Q: How does a binder cover a greasy patch while also satisfying the charged and polar groups around its rim? That is the problem posed by this site on sporulation initiation phosphotransferase F from Burkholderiaceae.

The target sequence is: MTKRVLIADDDDDALSCLANLLTGLGHQVAQASSGVQALDVARQFAPEVVILDLGMSPMDGLSAARALRALPEGPAMLLVALTGWGQPQHHAMTQEAGFDIHLVKPVSIDQLGFILSMTQP

The starting minibinder, 89 residues long, is: DEEDEEDEKIEKVFKKFRRKFFKFFRGKENEEEMIDAIELIFLMLRRILRRILAKAGKGRRYKRLKRRVIFNIEQILEEIIEEFKKKAQ

Predicted starting complex, target first:
């Protein structure tokens, strides 16, 4: 089932690669290179799923998540954090910011496929 | 009646979740991959629980819905244990 997916990463190559993957899975993909741009894109695109790479800037990613949750559609969005860390304190920070899921990089197509195959309950 | 319709909606959510998760889980080939999949399912089940109960208010409706959600979570946990046992054989 096709989802509207917004992805945010300041690494252009990583962003393009993930966009191609998700498009290949049959999804609509919008791209952003920063947390600020992700917020601007989200207002127009109305994403069902947002994937933020916290490697671009952890503080910007956490702030973006809080701002996304404040949008009218925000509570219904599935917010996914991509991190290079698996430490428990980073899990608490992502939960507090409003992320539903955190994934430790590298992420697999199987993980993304499973997550995106589930609609919001 | 309205309670029956709510219960059917919850069962439909969990039926879809079971089907998708166990297809994903059976494709895992080692213990590390299986543990990662279980961690992911906890996060997704927690989201499901929160969303269902957020609309329930308080009182009898909340208790009924919570009980049904917890029952389905327990069934999923039992199924995970059985899948572990099968793969250990």
């Amino acid at each position: 089932m096709t989802k509207r997916v917004l992805i945010a990463d300041d690494d252009d190559d990583a962003l393009s690669c993930l966009a191609n993957l998700l498009t290949g899975l049959g999804h609509q993909v919008a791209q952003a290179s920063s947390g600020v741009q992700a917020l601007d894109v989200a207002r127009q695109f109305a994403p069902e799923v947002v994937i933020l790479d916290l490697g671009m800037s952890p503080m910007d990613g956490l702030s973006a998540a809080r701002a996304l949750r404040a949008l009218p559609e925000g509570p219904a969005m599935l917010l996914v954090a991509l991190t290079g860390w698996g430490q428990p304190q980073h899990h608490a920070m992502t939960q507090e910011a409003g992320f539903d899921i955190h994934l430790v990089k590298p992420v697999s197509i199987d993980q993304l496929g499973f997550i995106l195959s589930m609609t919001q309950p | 009646d309205e309670e029956d319709e709510e219960d059917e909606k919850i069962e439909k959510v969990f039926k879809k979740f079971r089907r998708k998760f166990f297809k994903f889980f059976r494709g895992k080939e080692n213990e590390e991959e299986m543990i990662d999949a279980i961690e992911l399912i906890f996060l997704m089940l927690r989201r499901i629980l929160r969303r269902i109960l957020a609309k329930a208010g308080k009182g009898r409706r909340y208790k009924r819905l919570k009980r049904r959600v917890i029952f389905n979570i327990e069934q999923i946990l039992e199924e995970i244990i059985e899948e572990f046992k099968k793969k250990a054989q």

A: The structures and binding effects are all predictions, not measurements, and may be mistaken. The binder lays its first two helices across a hydrophobic surface formed by target Ile101, Phe114, Ile115 and Met118. Around it lie the target's acidic Asp100 and Asp110 and its C-terminal tail. Each round mutates the template, meaning the best design so far.

Q: What does R47L do?

A: Binder Arg47, in helix 2, forms a salt bridge with target Asp100, rests against Leu78 and hydrogen-bonds to the Ala76 backbone, though it lies near the target's positive Arg69. The mutation is predicted to be deleterious, and the template stays. No reliable pose emerges, but leucine plausibly lacks the reach and polar tip that this spot favors.

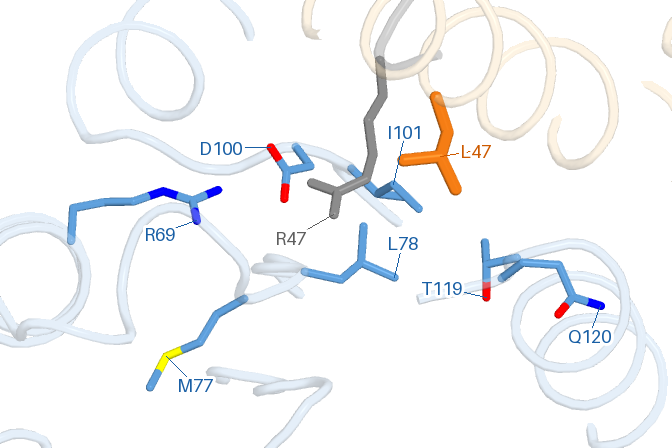
R47L is shown with the old side chain gray, the new one orange and target residues blue, including Arg69, Leu78 and Asp100. Here and below, any dashes link polar atoms that lie close in one sampled model; the description keeps to bonds found in a majority of the models.

Q: And F21M?

A: Binder Phe21, in helix 1, lies against target Phe114. Predicted affinity increases greatly, and this becomes the template. Methionine keeps that contact, while binder Leu40 gains target Leu103, binder Ile41 gains Phe114, and binder Ile48 leaves target Pro121. Removing a rigid ring may let the helices settle better.

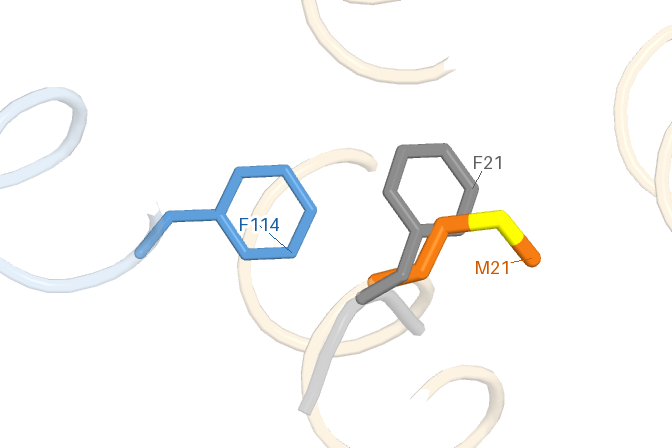
F21M is shown beside target Phe114.

Q: What about I48R with R50H?

A: In helix 2, binder Ile48 now has no lasting contact, and Arg50 pairs with target Asp100. This variant is predicted to bind much worse and is dropped. Its placement is uncertain. A lost salt bridge or an awkward new charge could be responsible, but the two mutations cannot be separated.

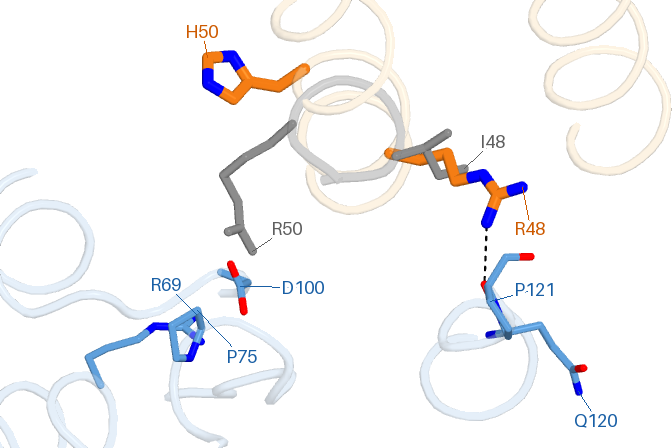
I48R and R50H are shown with target Arg69, Asp100 and Pro121.

Q: How do K28L and M44Y fare together?

A: Binder Lys28, in a loop, forms a salt bridge with target Asp110, while Met44 in binder helix 2 covers target Phe114, Ile115 and Met118. The pair is expected to hurt badly and is not kept. The complex cannot be modelled with confidence. Leucine removes a charge and tyrosine may crowd the central patch, so either could contribute.

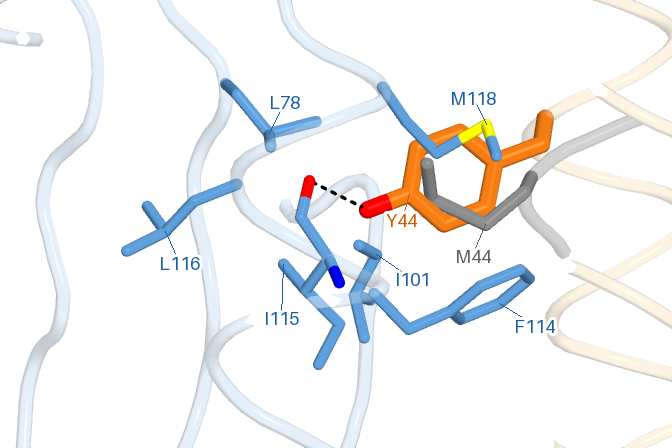
M44Y is shown among target Ile101, Phe114, Ile115 and Met118.

Q: What happens with E39R and R46K?

A: From binder helix 2, Glu39 hydrogen-bonds to target His102, and Arg46 to target Gln95. Predicted affinity decreases, so neither mutation is kept. The new arginine only grazes target His91, and the lysine only grazes Gln95. Losing those hydrogen bonds is a likely cost.

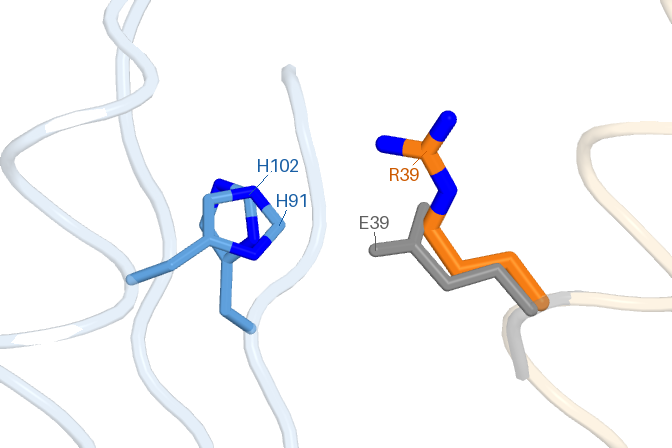
E39R is shown with target His91 and His102.

Q: And K28P?

A: This replaces the loop lysine that pairs with target Asp110. It is predicted to impair binding, so lysine stays. Proline makes no persistent contact, and binder Arg46 loses its bond to target Gln95. The missing charge probably matters, though proline may also distort the loop.

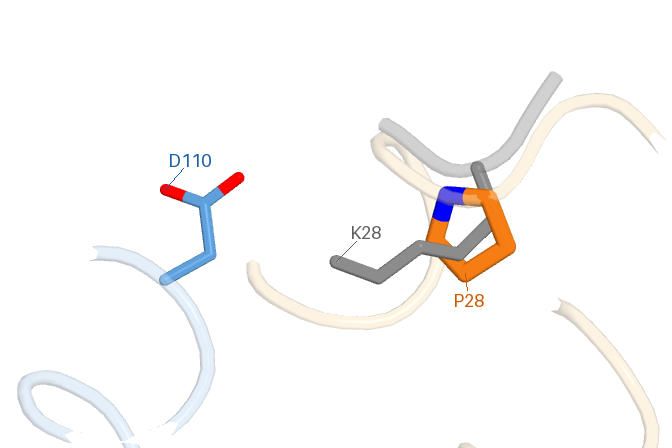
K28P is shown near target Asp110.

Q: What does F24L do?

A: Binder Phe24, in helix 1, spans target Asp110, Gln111 and Phe114. The mutation is predicted to be deleterious and is set aside. Leucine misses Gln111, and binder helix 2 loses contacts with target Ile115, Gln95 and Pro75. The smaller side chain may seat the whole binder less well.

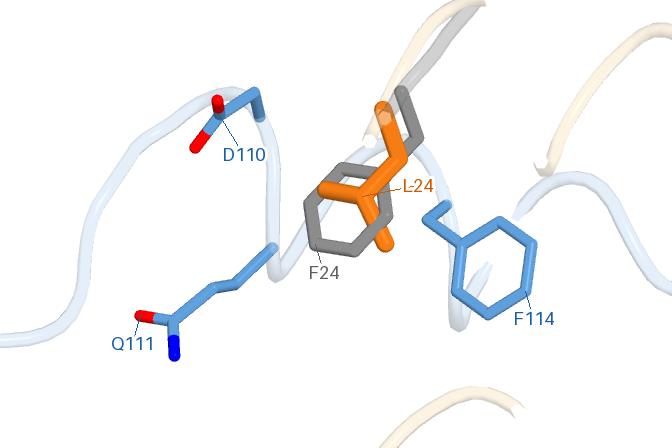
F24L is shown against target Asp110, Gln111 and Phe114.

Q: What about a round combining M21I and R50M?

A: Binder Met21 touches target Phe114, and binder Arg50 pairs with target Asp100. The combination is predicted to be neutral, leaving the template unchanged. Isoleucine touches target Phe114 and Met118, while the new methionine finds no regular partner. Either the salt bridge is dispensable here or gains elsewhere offset it.

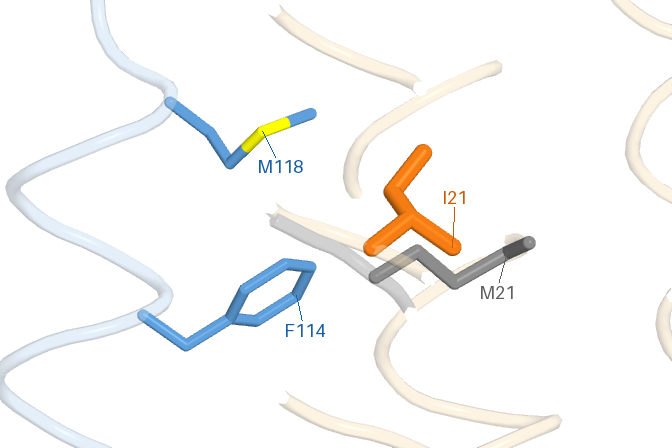
M21I is shown with target Phe114 and Met118.

Q: And M21R alone?

A: Again the mutation replaces the methionine lying on target Phe114. Predicted affinity is essentially unchanged, and methionine stays. Arginine also contacts Phe114, presumably through its hydrocarbon stem. This suggests that the earlier gain owes more to removing phenylalanine than to anything unique about methionine.

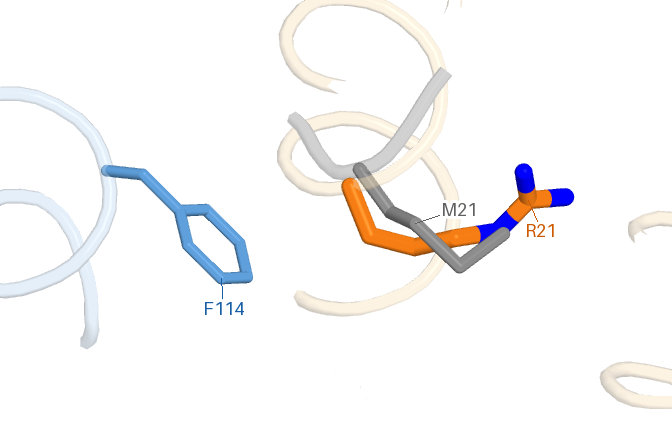
M21R is shown beside target Phe114.

Q: How about K20E with I48L?

A: Binder Lys20, in helix 1, lies along target Phe114, Ser117 and Met118, whereas binder Ile48 has no stable partner. The variant is predicted to bind about as well and is not adopted. Glutamate retains Phe114 and Ser117, and leucine remains unengaged. A positive charge at position 20 seems unnecessary.

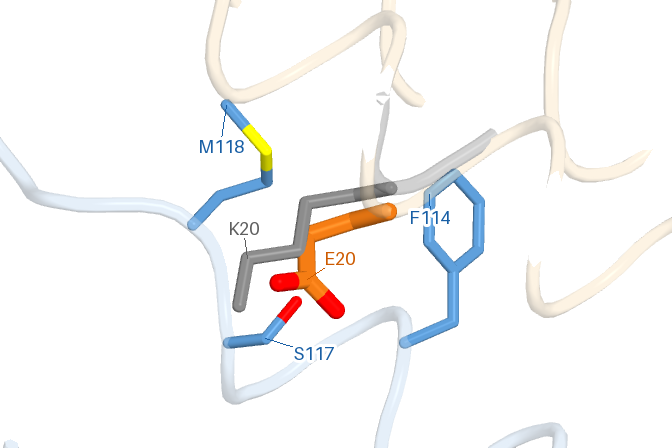
K20E is shown with target Phe114, Ser117 and Met118.

Q: What does F17K do?

A: Binder Phe17, in helix 1, contacts target Phe114 and Met118. The mutation is predicted to be beneficial and joins F21M in the template. Lysine still lies against Met118 and adds hydrogen bonds to the target backbone at Met118 and Gln120. Binder Met21 also reaches Met118, although some contacts elsewhere disappear. A carbon chain ending in an amine probably suits this border between greasy surface and exposed carbonyls.

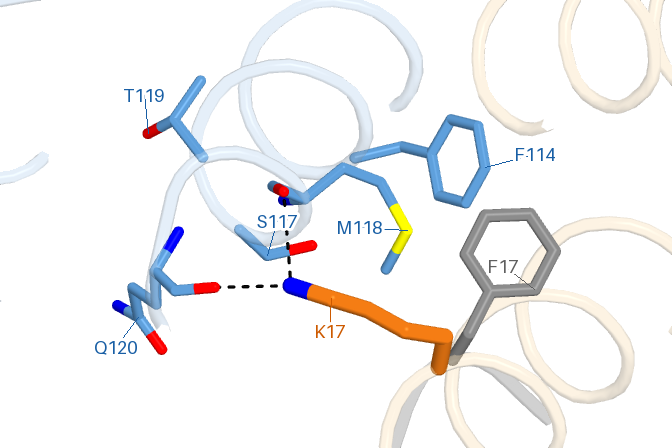
F17K is shown with target Phe114, Met118 and Gln120.

Q: And R46D?

A: In this template, binder Arg46 only brushes target Gln95 and Asp100. Predicted affinity decreases sharply, so arginine stays. Aspartate makes no lasting contact, and binder Glu39 loses its bond to target His102. The light original contacts hardly explain so large an effect, but repulsion from Asp100 might.

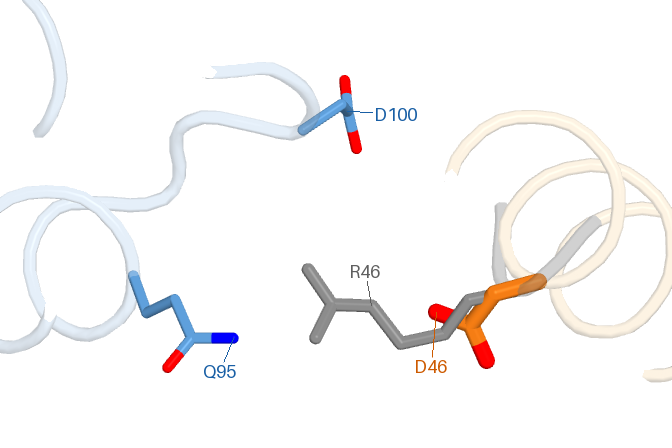
R46D is shown near target Gln95 and Asp100.

Q: What happens with F24R?

A: The binder's Phe24 ring covers target Asp110, Gln111 and Phe114. The mutation is predicted to impair binding severely and is discarded. There is no dependable pose to inspect. Taken with the leucine result, this suggests that a broad aromatic face matters more here than a possible charge pair with Asp110.

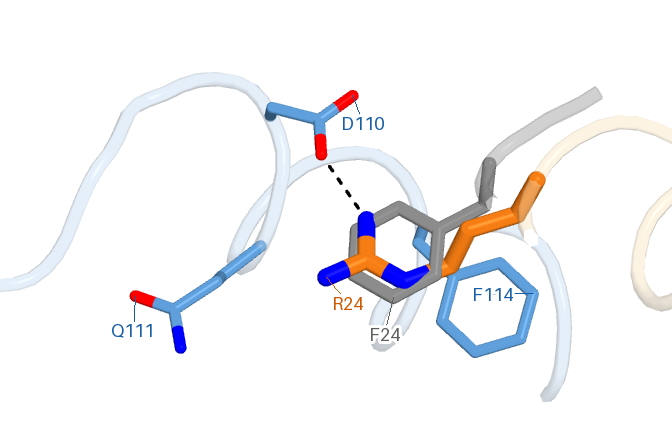
F24R is shown with target Asp110, Gln111 and Phe114.

Q: And K28E?

A: Binder Lys28 is still paired with target Asp110. The variant is predicted to bind far worse, and the template holds. It cannot be placed reliably, but swapping attraction for repulsion between two carboxylates is a likely explanation.

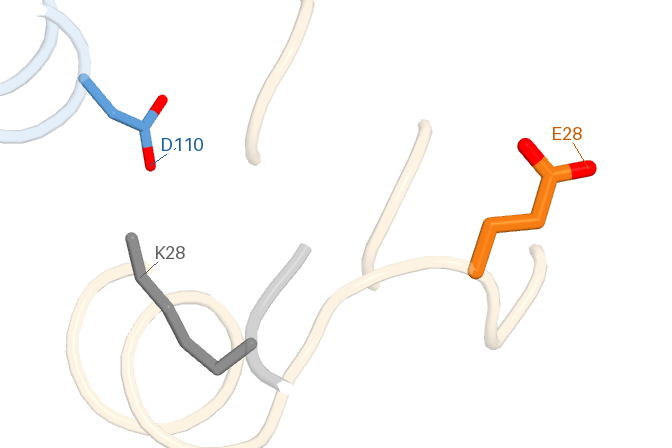
K28E is shown near target Asp110, with the variant laid onto the earlier design's pose.

Q: What about K28Y with R50Y?

A: Binder Lys28 and Arg50 pair with target Asp110 and Asp100 respectively, with Arg50 also near target Arg69. These mutations are expected to hurt and are not kept. Binder Tyr28 skims target Ser108, Asp110 and Gln111, while binder Tyr50 has no consistent contact. The rings apparently fail to replace the salt bridges, though each mutation's share is unknown.

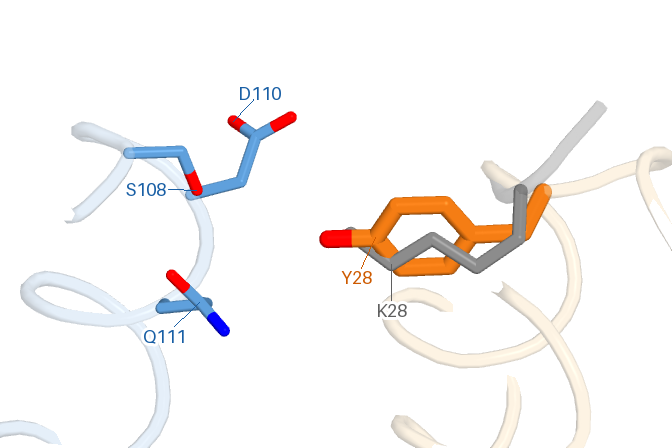
K28Y is shown with target Ser108, Asp110 and Gln111.

Q: What does L43T do?

A: Binder Leu43, in helix 2, rests on Ile101 in a target strand. The mutation is predicted to be strongly deleterious and is dropped. Threonine still touches Ile101, but other binder residues lose contacts with target His102, Leu103 and Gln120. A short, polar, beta-branched residue may both fill the space poorly and weaken the helix.

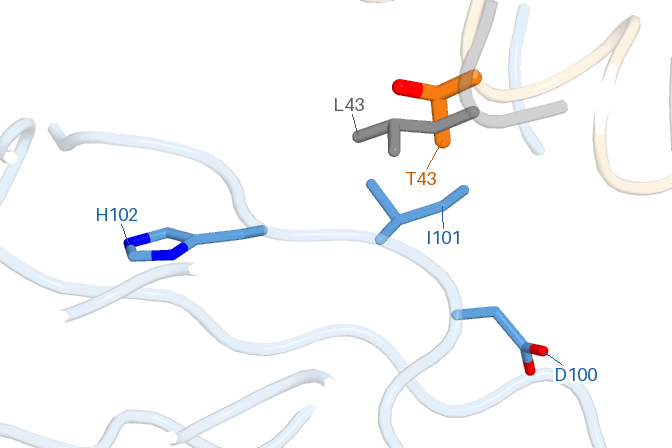
L43T is shown against target Asp100, Ile101 and His102.

Q: And E39S?

A: Binder Glu39 hydrogen-bonds to target His102. Predicted affinity decreases, so glutamate stays. Serine has no sustained contact, probably because it is too short to reach the histidine.

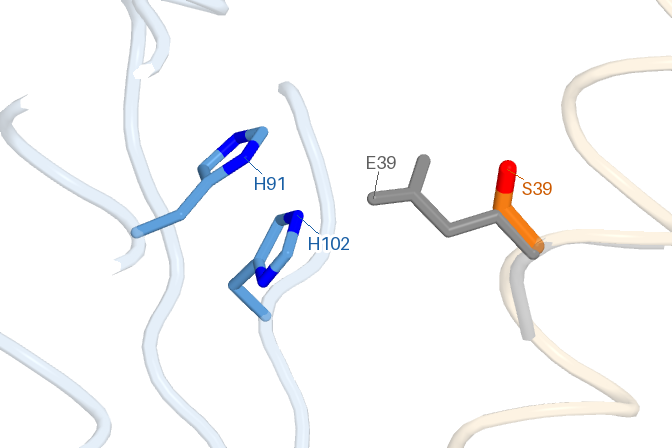
E39S is shown near target His91 and His102.

Q: How do L40A and R46Y fare?

A: Binder Leu40, in helix 2, nestles among target Ile101, Leu103, Phe114 and Ile115, while binder Arg46 lightly touches target Gln95 and Asp100. The pair is expected to hurt greatly and is rejected. No trustworthy pose results. Alanine could leave a hydrophobic cavity, but losing the arginine may also contribute.

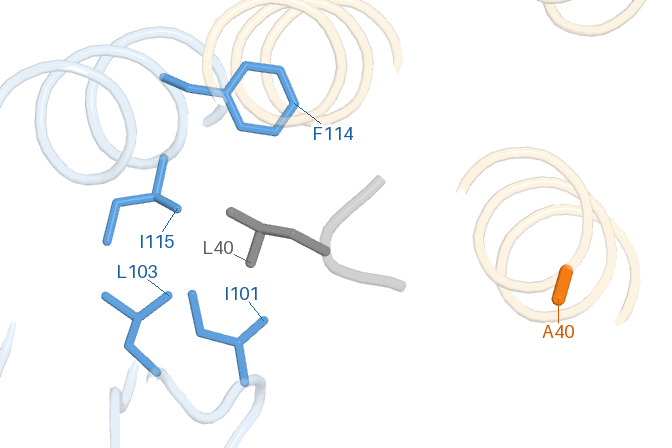
L40A is shown among target Ile101, Leu103, Phe114 and Ile115, with the variant laid onto the earlier design's pose.

Q: What about L43M with R47Y?

A: Binder Leu43 touches target Ile101, and binder Arg47 engages target Leu78, Asp100 and the Ala76 backbone. The pair is predicted to improve binding, and both enter the template. Methionine spans target Ile101 and His102. Tyrosine gives up the salt bridge but lies against target Leu78, Asp100, Thr119 and Gln120, hydrogen-bonding to the Gln120 backbone. Binder Arg50 gains a bond to the target Pro75 backbone, while binder Glu39 loses its bond to His102. Broader packing may outweigh the losses, but neither mutation can be credited alone.

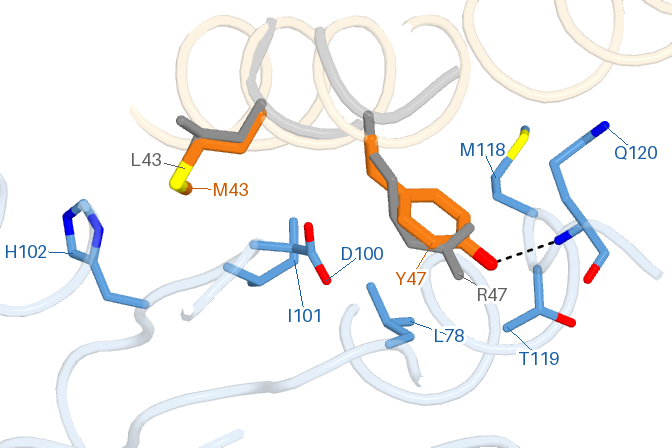
L43M and R47Y are shown with target Leu78, Asp100, Ile101, His102 and Gln120.

Q: Which design comes out best overall?

A: The one carrying F17K, F21M, L43M and R47Y. It is predicted to bind far better than the start, and its interface is modelled with confidence.

Its sequence is: DEEDEEDEKIEKVFKKKRRKMFKFFRGKENEEEMIDAIELIFMMLRYILRRILAKAGKGRRYKRLKRRVIFNIEQILEEIIEEFKKKAQ

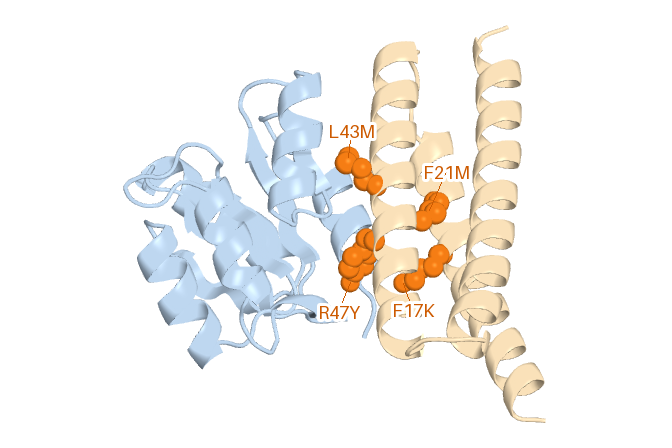
The whole complex is shown with the target pale blue, the binder pale orange and the side chains that differ from the start as orange spheres.

Q: So what does this target want from a binder?

A: The predictions favor a hydrophobic center, with binder Leu40, Met43 and Met44 covering the surface around target Ile101, Phe114 and Met118. Binder position 24 does best with its aromatic ring, whereas position 21 does better with a non-aromatic side chain, although both touch Phe114.

At the rim, they favor binder Lys28 opposite target Asp110, and long side chains that combine packing with hydrogen bonds to the target's tail, as binder Lys17 and Tyr47 do. The evidence for Tyr47 comes only alongside Met43. Binder Glu39 and Arg46 are favored over the replacements tried, though neither holds a steady contact in the final model. Binder positions 20 and 21 appear to tolerate changes of charge, while the evidence at 48 and 50 is mixed.

The predictions argue against acidic residues at binder positions 28 and 46, near the target's aspartates, and against leucine or arginine at 24, threonine at 43 and leucine at 47. Shrinking Leu40 or enlarging Met44 also looks risky, though each change appears only with a second mutation.